The starting design is a nanobody directed at a DUF2218 domain-containing protein from Pseudomonadota. All structures here are computed models, and every change in binding is a prediction, not a measurement.

Target sequence: MLQSHTMIATPTASRYITRLCKHWGHRFHVDFDEQQGFIDFGDAQCRLAATATTLGITLISDNEASAELETVVEEHLLRFVPAGEHLAFAWQRTPAEAGGDAP

Starting nanobody: QVQLVESGGGSVQAGGSLRLSCAASGNVSRIRTMGWFRQGPGKEREGVASIAIRNGKTYYTDSVKGRFTISQDNAKNTIYLQMNSLKPEDTAMYFCAGSDVPIGRALKPRAFEYWGRGTQVTVSS

Predicted structure:
Amino acid sequence: MLQSHTMIATPTASRYITRLCKHWGHRFHVDFDEQQGFIDFGDAQCRLAATATTLGITLISDNEASAELETVVEEHLLRFVPAGEHLAFAWQRTPAEAGGDAP
Amino acid sequence: QVQLVESGGGSVQAGGSLRLSCAASGNVSRIRTMGWFRQGPGKEREGVASIAIRNGKTYYTDSVKGRFTISQDNAKNTIYLQMNSLKPEDTAMYFCAGSDVPIGRALKPRAFEYWGRGTQVTVSS
């Protein structure tokens, strides 16, 4: 298992959490509010955390799936970005223990 | 919209081989994982094999490892299941499935959004 993490500068992190979790909520187990989100894809998980100025995203997946899951999450978020705005992704990967965390 | 159409099912004797095909059409650029599932009468649909379309990684349930091979032809938006050394317990309706998430190890039906109608495979003694 691998953990991928990025911290994105944005004043609208809560909106991105809500949009992403609603998008996947009909197929996957999700739990979210304005400050945190969790998406359970089964063999992979996505956690989101908002501050006033940042969106933190943590992915846990099999090593082989991590790069493409990063791309999938990026592509989905970029669909929500208004014209003239930019999200910068800088993923950092670390080893992770497989887990089915739930709040 | 995505449409999946399976073909290649049929009847064979134990020890025989079959090759299934699944052609995808419509908004195929959304598909990140494709896979094969199977279901016997009165049983739950179970995962057989999957392939991550963009990187070609494959996964198999333990009961088919070494006998079945999933592959792809991306120019035709088609995946295949080569089934060798078939056993009576492989008898089932086989379904093609697709997902917009690259989770190859997730051989669970709920992770897949698009489904074909299925093709019957029958293996006799």
């Amino acid at each position: 298992m691998l953990q991928s993490h990025t911290m994105i500068a944005t004043p609208t992190a809560s909106r991105y959490i809500t949009r992403l979790c609603k998008h996947w909520g009909h197929r996957f187990h999700v739990d979210f509010d304005e400050q945190q989100g969790f998406i359970d894809f089964g063999d992979a998980q996505c956690r989101l955390a908002a501050t006033a100025t940042t969106l933190g995203i943590t992915l846990i997946s099999d090593n082989e799936a991590s790069a493409e899951l990063e791309t999938v999450v990026e592509e989905h978020l970029l669909r929500f970005v208004p014209a003239g705005e930019h999200l910068a992704f800088a993923w950092q990967r670390t080893p992770a223990e497989a887990g089915g965390d739930a709040p | 919209q995505v449409q999946l159409v399976e073909s290649g099912g049929g009847s064979v004797q134990a020890g025989g081989s079959l090759r299934l095909s699944c052609a995808a059409s419509g908004n195929v650029s959304r598909i990140r994982t494709m896979g094969w599932f199977r279901q016997g009468p009165g049983k739950e649909r179970e995962g057989v094999a999957s392939i991550a379309i963009r990187n070609g990684k494959t996964y198999y349930t333990d009961s088919v490892k070494g006998r079945f091979t999933i592959s792809q032809d991306n120019a035709k938006n088609t995946i295949y299941l080569q089934m060798n050394s078939l056993k009576p317990e492989d008898t089932a309706m086989y379904f093609c499935a697709g997902s917009d998430v690259p989770i190859g190890r997730a051989l669970k039906p709920r992770a897949f959004e698009y489904w074909g109608r299925g093709t019957q495979v029958t293996v006799s003694s």

Numbering runs sequentially along each chain, and residues belong to the binder unless marked as the target's. CDR3 makes most of the interface. V101 rests against target W24, F28 and F41, P102 against target E68, L69 and V72, and I103 against target F41. Around them lie salt bridges: D100 and E113 with target R27, R105 with target D62, and R32 of CDR1 with target E68 and E75. In CDR2, R54 and K57 touch target E68 and E64, respectively.

Each mutant is compared with its parent, the best design so far.

D100Q+V101E is predicted to bind far more weakly, and no reliable binding mode emerges. The mutations remove the charge that pairs with target R27 and put a carboxylate among target W24, F28 and F41. Either could be costly, and the starting design remains the parent.

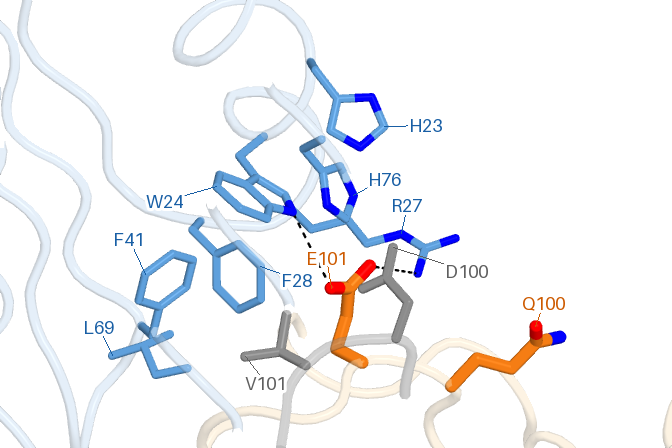
D100Q+V101E near target W24, R27, F28 and F41, with old side chains gray, new ones orange and target residues blue. Throughout, dashed lines are the polar contacts of just the one model drawn; the discussion ignores those that don't recur across predictions.

S99R+F112S leaves predicted binding about the same and is not kept. Both original residues only graze target R27. S112 still does, while R99 finds no lasting partner. New contacts elsewhere, including a hydrogen bond from D100 to target H23, bring no net gain.

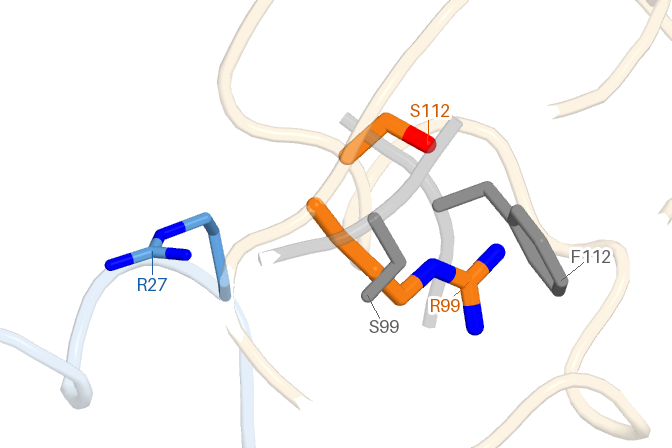
S99R+F112S beside target R27.

R54K+P102E is expected to hurt badly, leaving the nanobody without a dependable placement. Lysine preserves the charge beside target E68, but glutamate replaces a rigid, nonpolar proline next to that same acid. Repulsion and a looser loop are plausible causes, though neither mutation is tested alone.

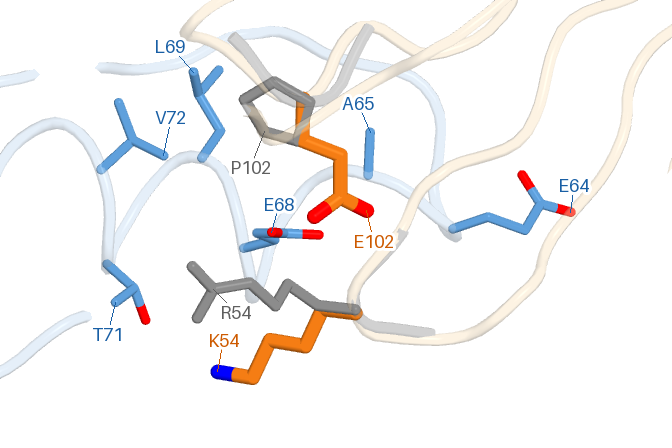
R54K+P102E laid onto the parent's pose, near target E68, L69 and V72.

R32H+A111F is expected to be a stronger binder and becomes the parent. H32 replaces arginine's salt bridges to target E68 and E75 with hydrogen bonds and lies against target E68 and V72. F111 settles on target F28, which alanine scarcely reaches. D100 also gains contacts with target H23 and H76, and R110 hydrogen-bonds to the backbone of target R27. Better packing by either ring may explain the gain.

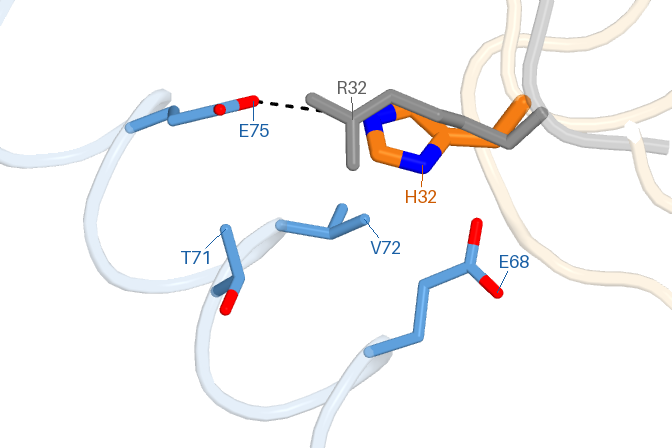
R32H with target E68, V72 and E75.

With K57R+R105H, predicted binding hardly changes, so the parent stays. R57 keeps lysine's salt bridge to target E64 and also reaches target D62. H105 retains a backbone hydrogen bond to target D43 and leans on that residue. Extra ion pairing need not pay, perhaps because water competes for the charges.

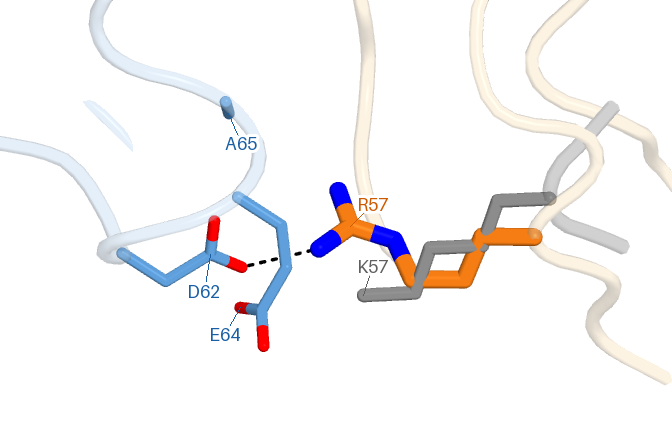
K57R with target D62 and E64.

S99L+G104K is predicted to bind more tightly and is carried forward. Serine and glycine make only glancing contacts, whereas L99 lies against target F28 and K104 forms a salt bridge with target D62. F111 also gains a backbone hydrogen bond to target R27. Both new side chains suit their neighbors, nonpolar against aromatic and positive against acidic, so the credit cannot be divided.

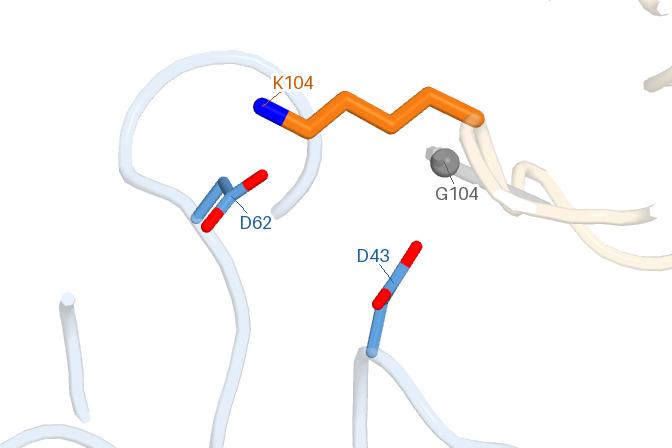
G104K with target D43 and D62.

L99I+D100I is expected to be a much weaker binder, with no convincing fit to the target. In the parent, D100 hydrogen-bonds to target H23, W24 and H76 and pairs with target R27. An isoleucine side chain can make none of these bonds. That is the likely cause, although branching nearer the backbone at 99 could also disturb the contact with target F28.

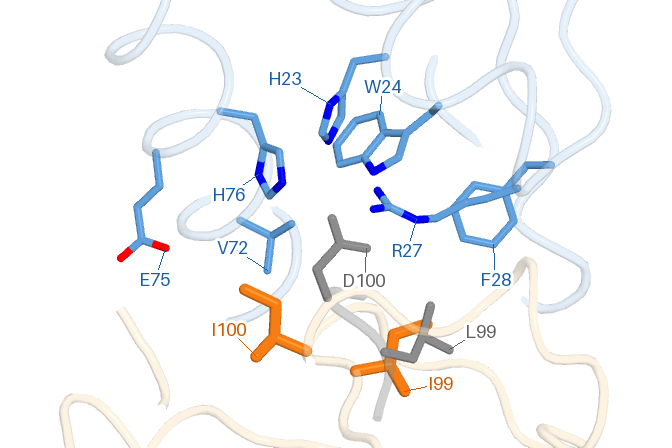
L99I+D100I near target H23, W24, R27, F28 and H76.

D100E+R105Y is also predicted to bind far more weakly. E100 keeps the hydrogen bond to target H76 but leaves target H23, W24 and R27 for a salt bridge with target R79. F111 and E113 lose their bonds to target R27 too, while position 105 only brushes target D43 before and after. The site seems to need aspartate's length as well as its charge, though tyrosine may share the blame.

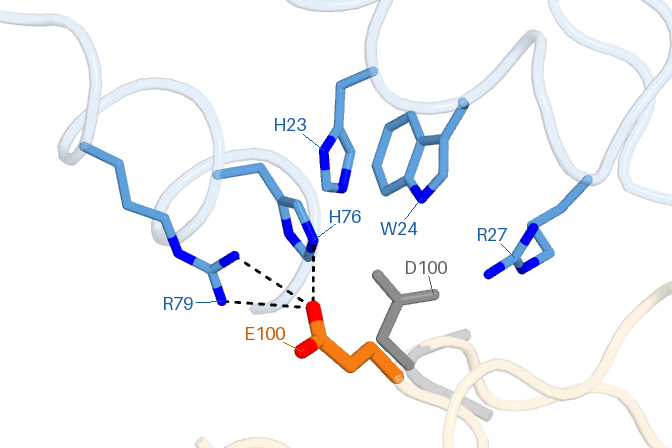
D100E with target H23, W24, R27, H76 and R79.

V101A+F112W is expected to hurt greatly. Alanine gives up valine's packing against target W24, F28 and F41, and position 112 remains on the fringe of target R27. Salt bridges shift as well: K104 takes over target E64 from K57, and R105 pairs with target D43. An underfilled aromatic patch is the simplest reading.

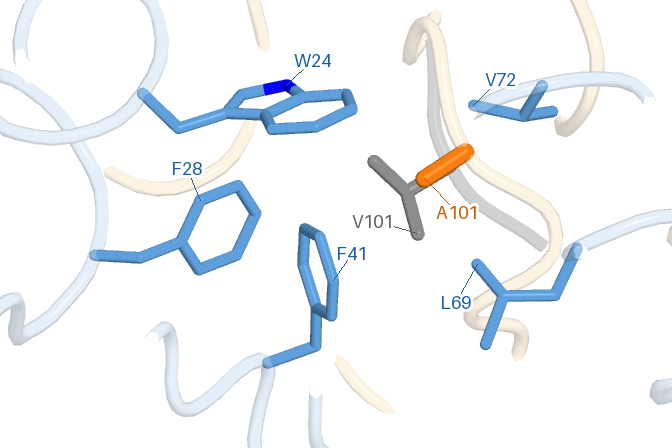
V101A among target W24, F28 and F41.

R30I makes little difference to predicted binding and is not adopted. Arginine lies against target R79 despite their like charges, and isoleucine hardly reaches it. Relief from repulsion may be offset by lost packing, both here and between V101 and target F28.

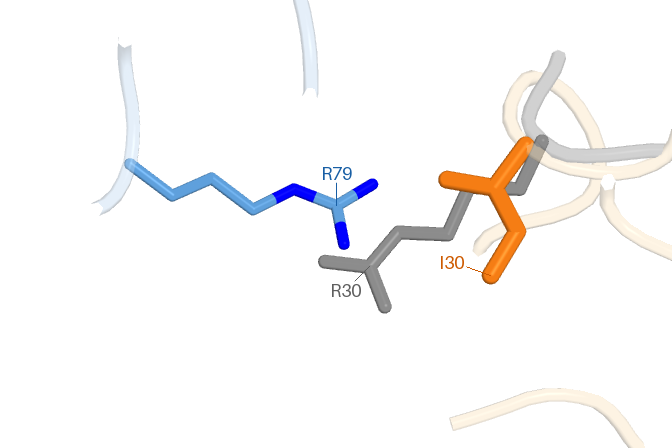
R30I beside target R79.

R30E+N55D is expected to be a far weaker binder, and its position on the target is uncertain. Glutamate might seem a good partner for target R79, but N55D adds an acid where asparagine skims target E64. Repulsion there is possible, but no trustworthy contacts are available to confirm it.

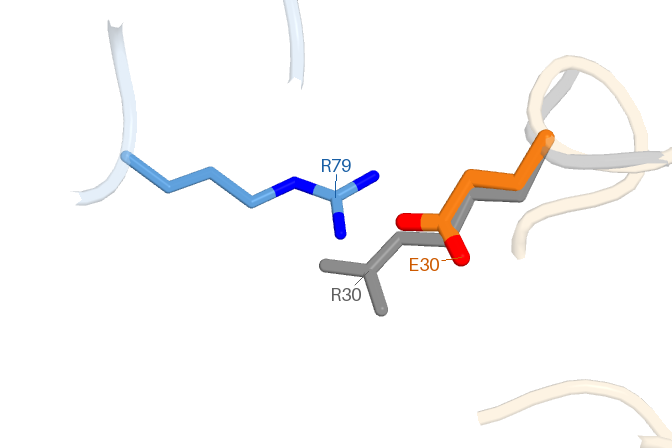
R30E laid onto the parent's pose, beside target R79.

P102F alone is predicted to bind much more weakly and gives no settled complex. The parent's proline fits against target E68 and L69 on a helix. Since both glutamate and phenylalanine here accompany large losses, proline's compact shape or its restraint on the loop probably matters.

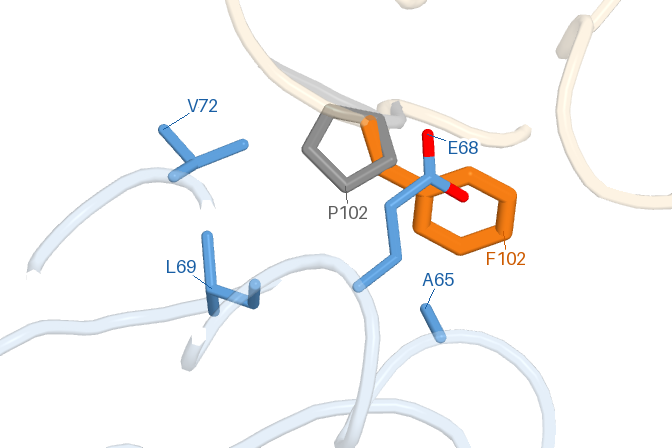
P102F laid onto the parent's pose, near target E68, L69 and V72.

R105Y+F112L is expected to hurt severely, again without a reliable binding mode. R105 and F112 have only faint contact with target D43 and R27, respectively, so the contacts do not explain this loss. Both mutants carrying R105Y fare poorly, but neither isolates it.

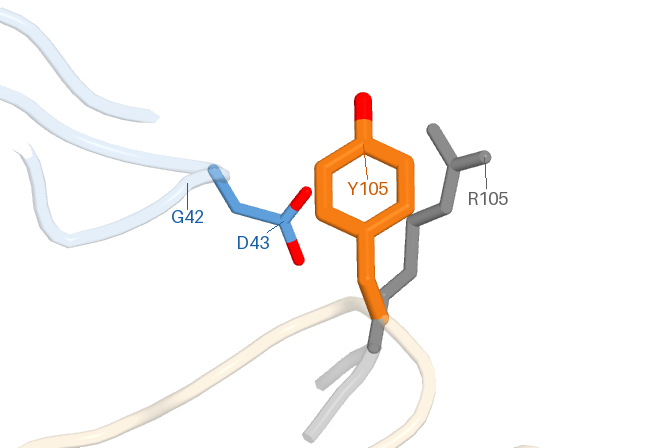
R105Y laid onto the parent's pose, near target G42 and D43.

With L99Y, the nanobody is predicted to bind far more weakly and cannot be placed with confidence. Leucine sits against target F28, where a rigid ring tipped with a hydroxyl may fit poorly. Size alone is a doubtful explanation, since arginine is tolerated at 99 in an earlier background.

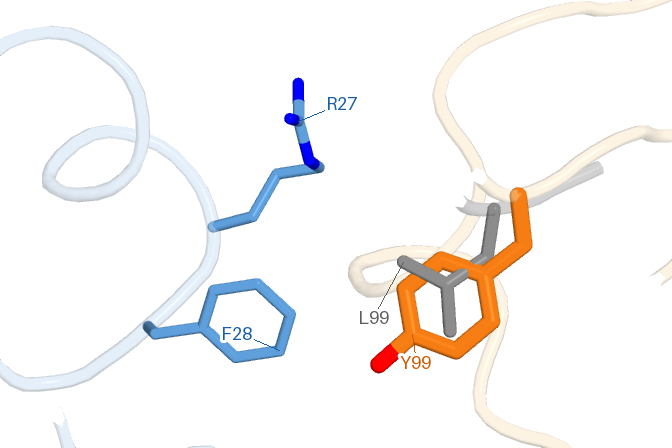
L99Y with target R27 and F28.

R105E is expected to help, and this mutant becomes the parent. Arginine only grazes target D43, and glutamate has no lasting target contact. Neighboring K104 now rests on target D43, while V101 loses its packing on target F28 and P102 on target L69. The loop may be adjusting, but the contacts give no clear reason for the gain.

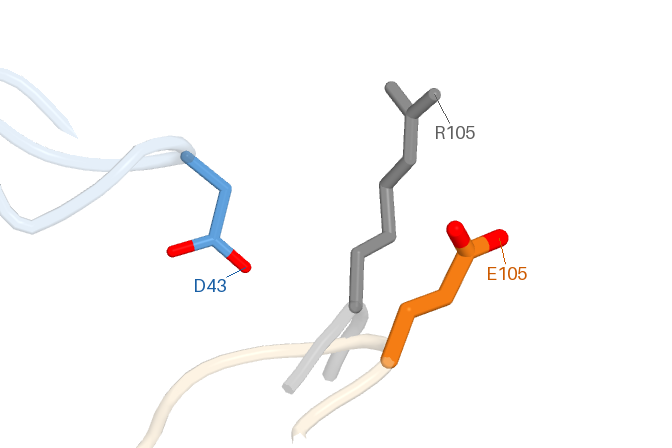
R105E beside target D43.

A52F is predicted to bind more weakly. Neither side chain at this CDR2 position keeps contact with the target, so any cause is probably indirect, such as crowding within the nanobody.

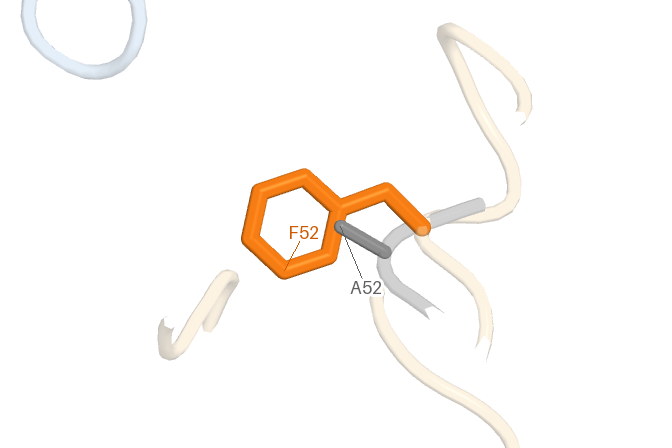
A52F, with no target residue close enough to be drawn.

N55R+L99F is expected to be a weaker binder. Unlike asparagine, R55 engages the target, forming salt bridges with its E64 and E68. F99 lies on target F28 as leucine does, and V101 regains that contact. The richer interface does not explain the loss, though a ring at 99 may again fit less well.

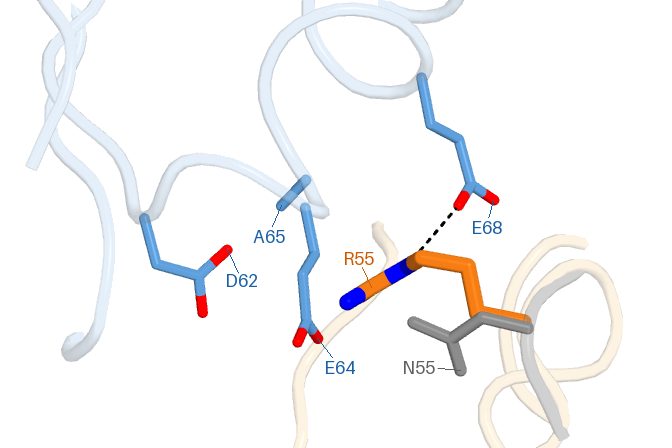
N55R with target E64, A65 and E68.

I103T+F112Y is predicted to bind about as well as the parent, which is retained. T103 trades isoleucine's packing on target F28 for a hydrogen bond to target D43, and position 112 still just skims target R27. V101 gains target F28 and E105 gains target G42, while K104 stops resting on target D43. These exchanges appear to cancel.

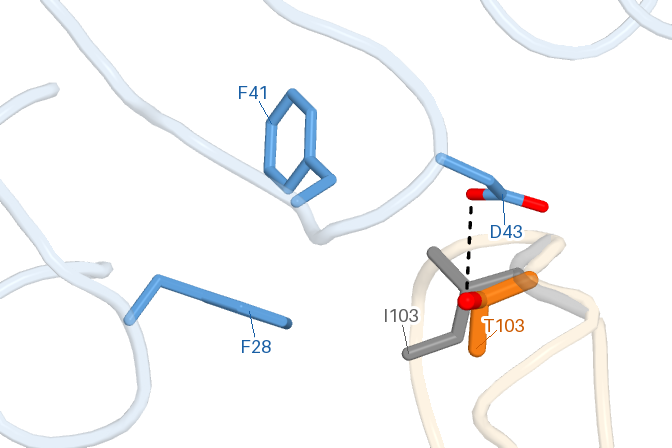
I103T with target F28, F41 and D43.

The best design overall is R32H+S99L+G104K+R105E+A111F. Its interface is modelled with confidence, and it is predicted to bind far more tightly than the start.

Final nanobody: QVQLVESGGGSVQAGGSLRLSCAASGNVSRIHTMGWFRQGPGKEREGVASIAIRNGKTYYTDSVKGRFTISQDNAKNTIYLQMNSLKPEDTAMYFCAGLDVPIKEALKPRFFEYWGRGTQVTVSS

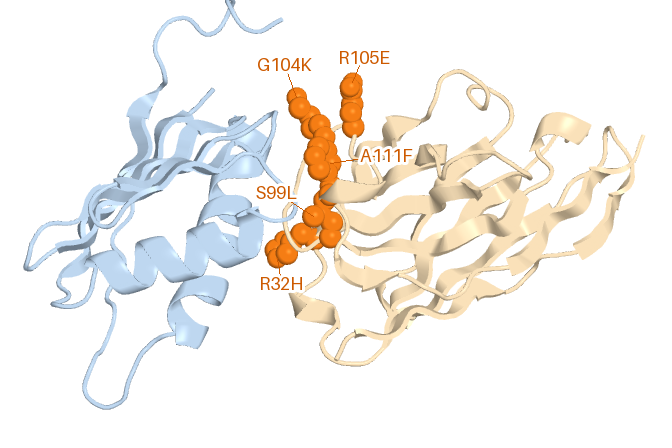
The whole final complex, with the target pale blue, the binder pale orange and side chains that differ from the start as orange spheres.

Against this target, the predictions favor a CDR3 that combines a precise polar anchor with well-fitted nonpolar side chains. The anchor is a short acid, D100, among target H23, W24, R27 and H76, with E113 also pairing with target R27. V101 covers target W24 and F41, L99 and F111 meet target F28, and compact P102 sits against target E68. Around this core, the favored design has hydrogen-bonding H32 by target E68, positive K104 by target D62, and glutamate in place of arginine at 105. Of the kept mutations, only R105E is shown to help on its own.

The predictions argue against replacing D100 or P102, shrinking or charging V101, and placing aromatic rings at 52 or 99, although the evidence at 100 and 101 comes from paired mutations. Positions 30, 57 and 103 tolerate some change, and extra salt bridges do not by themselves ensure tighter predicted binding.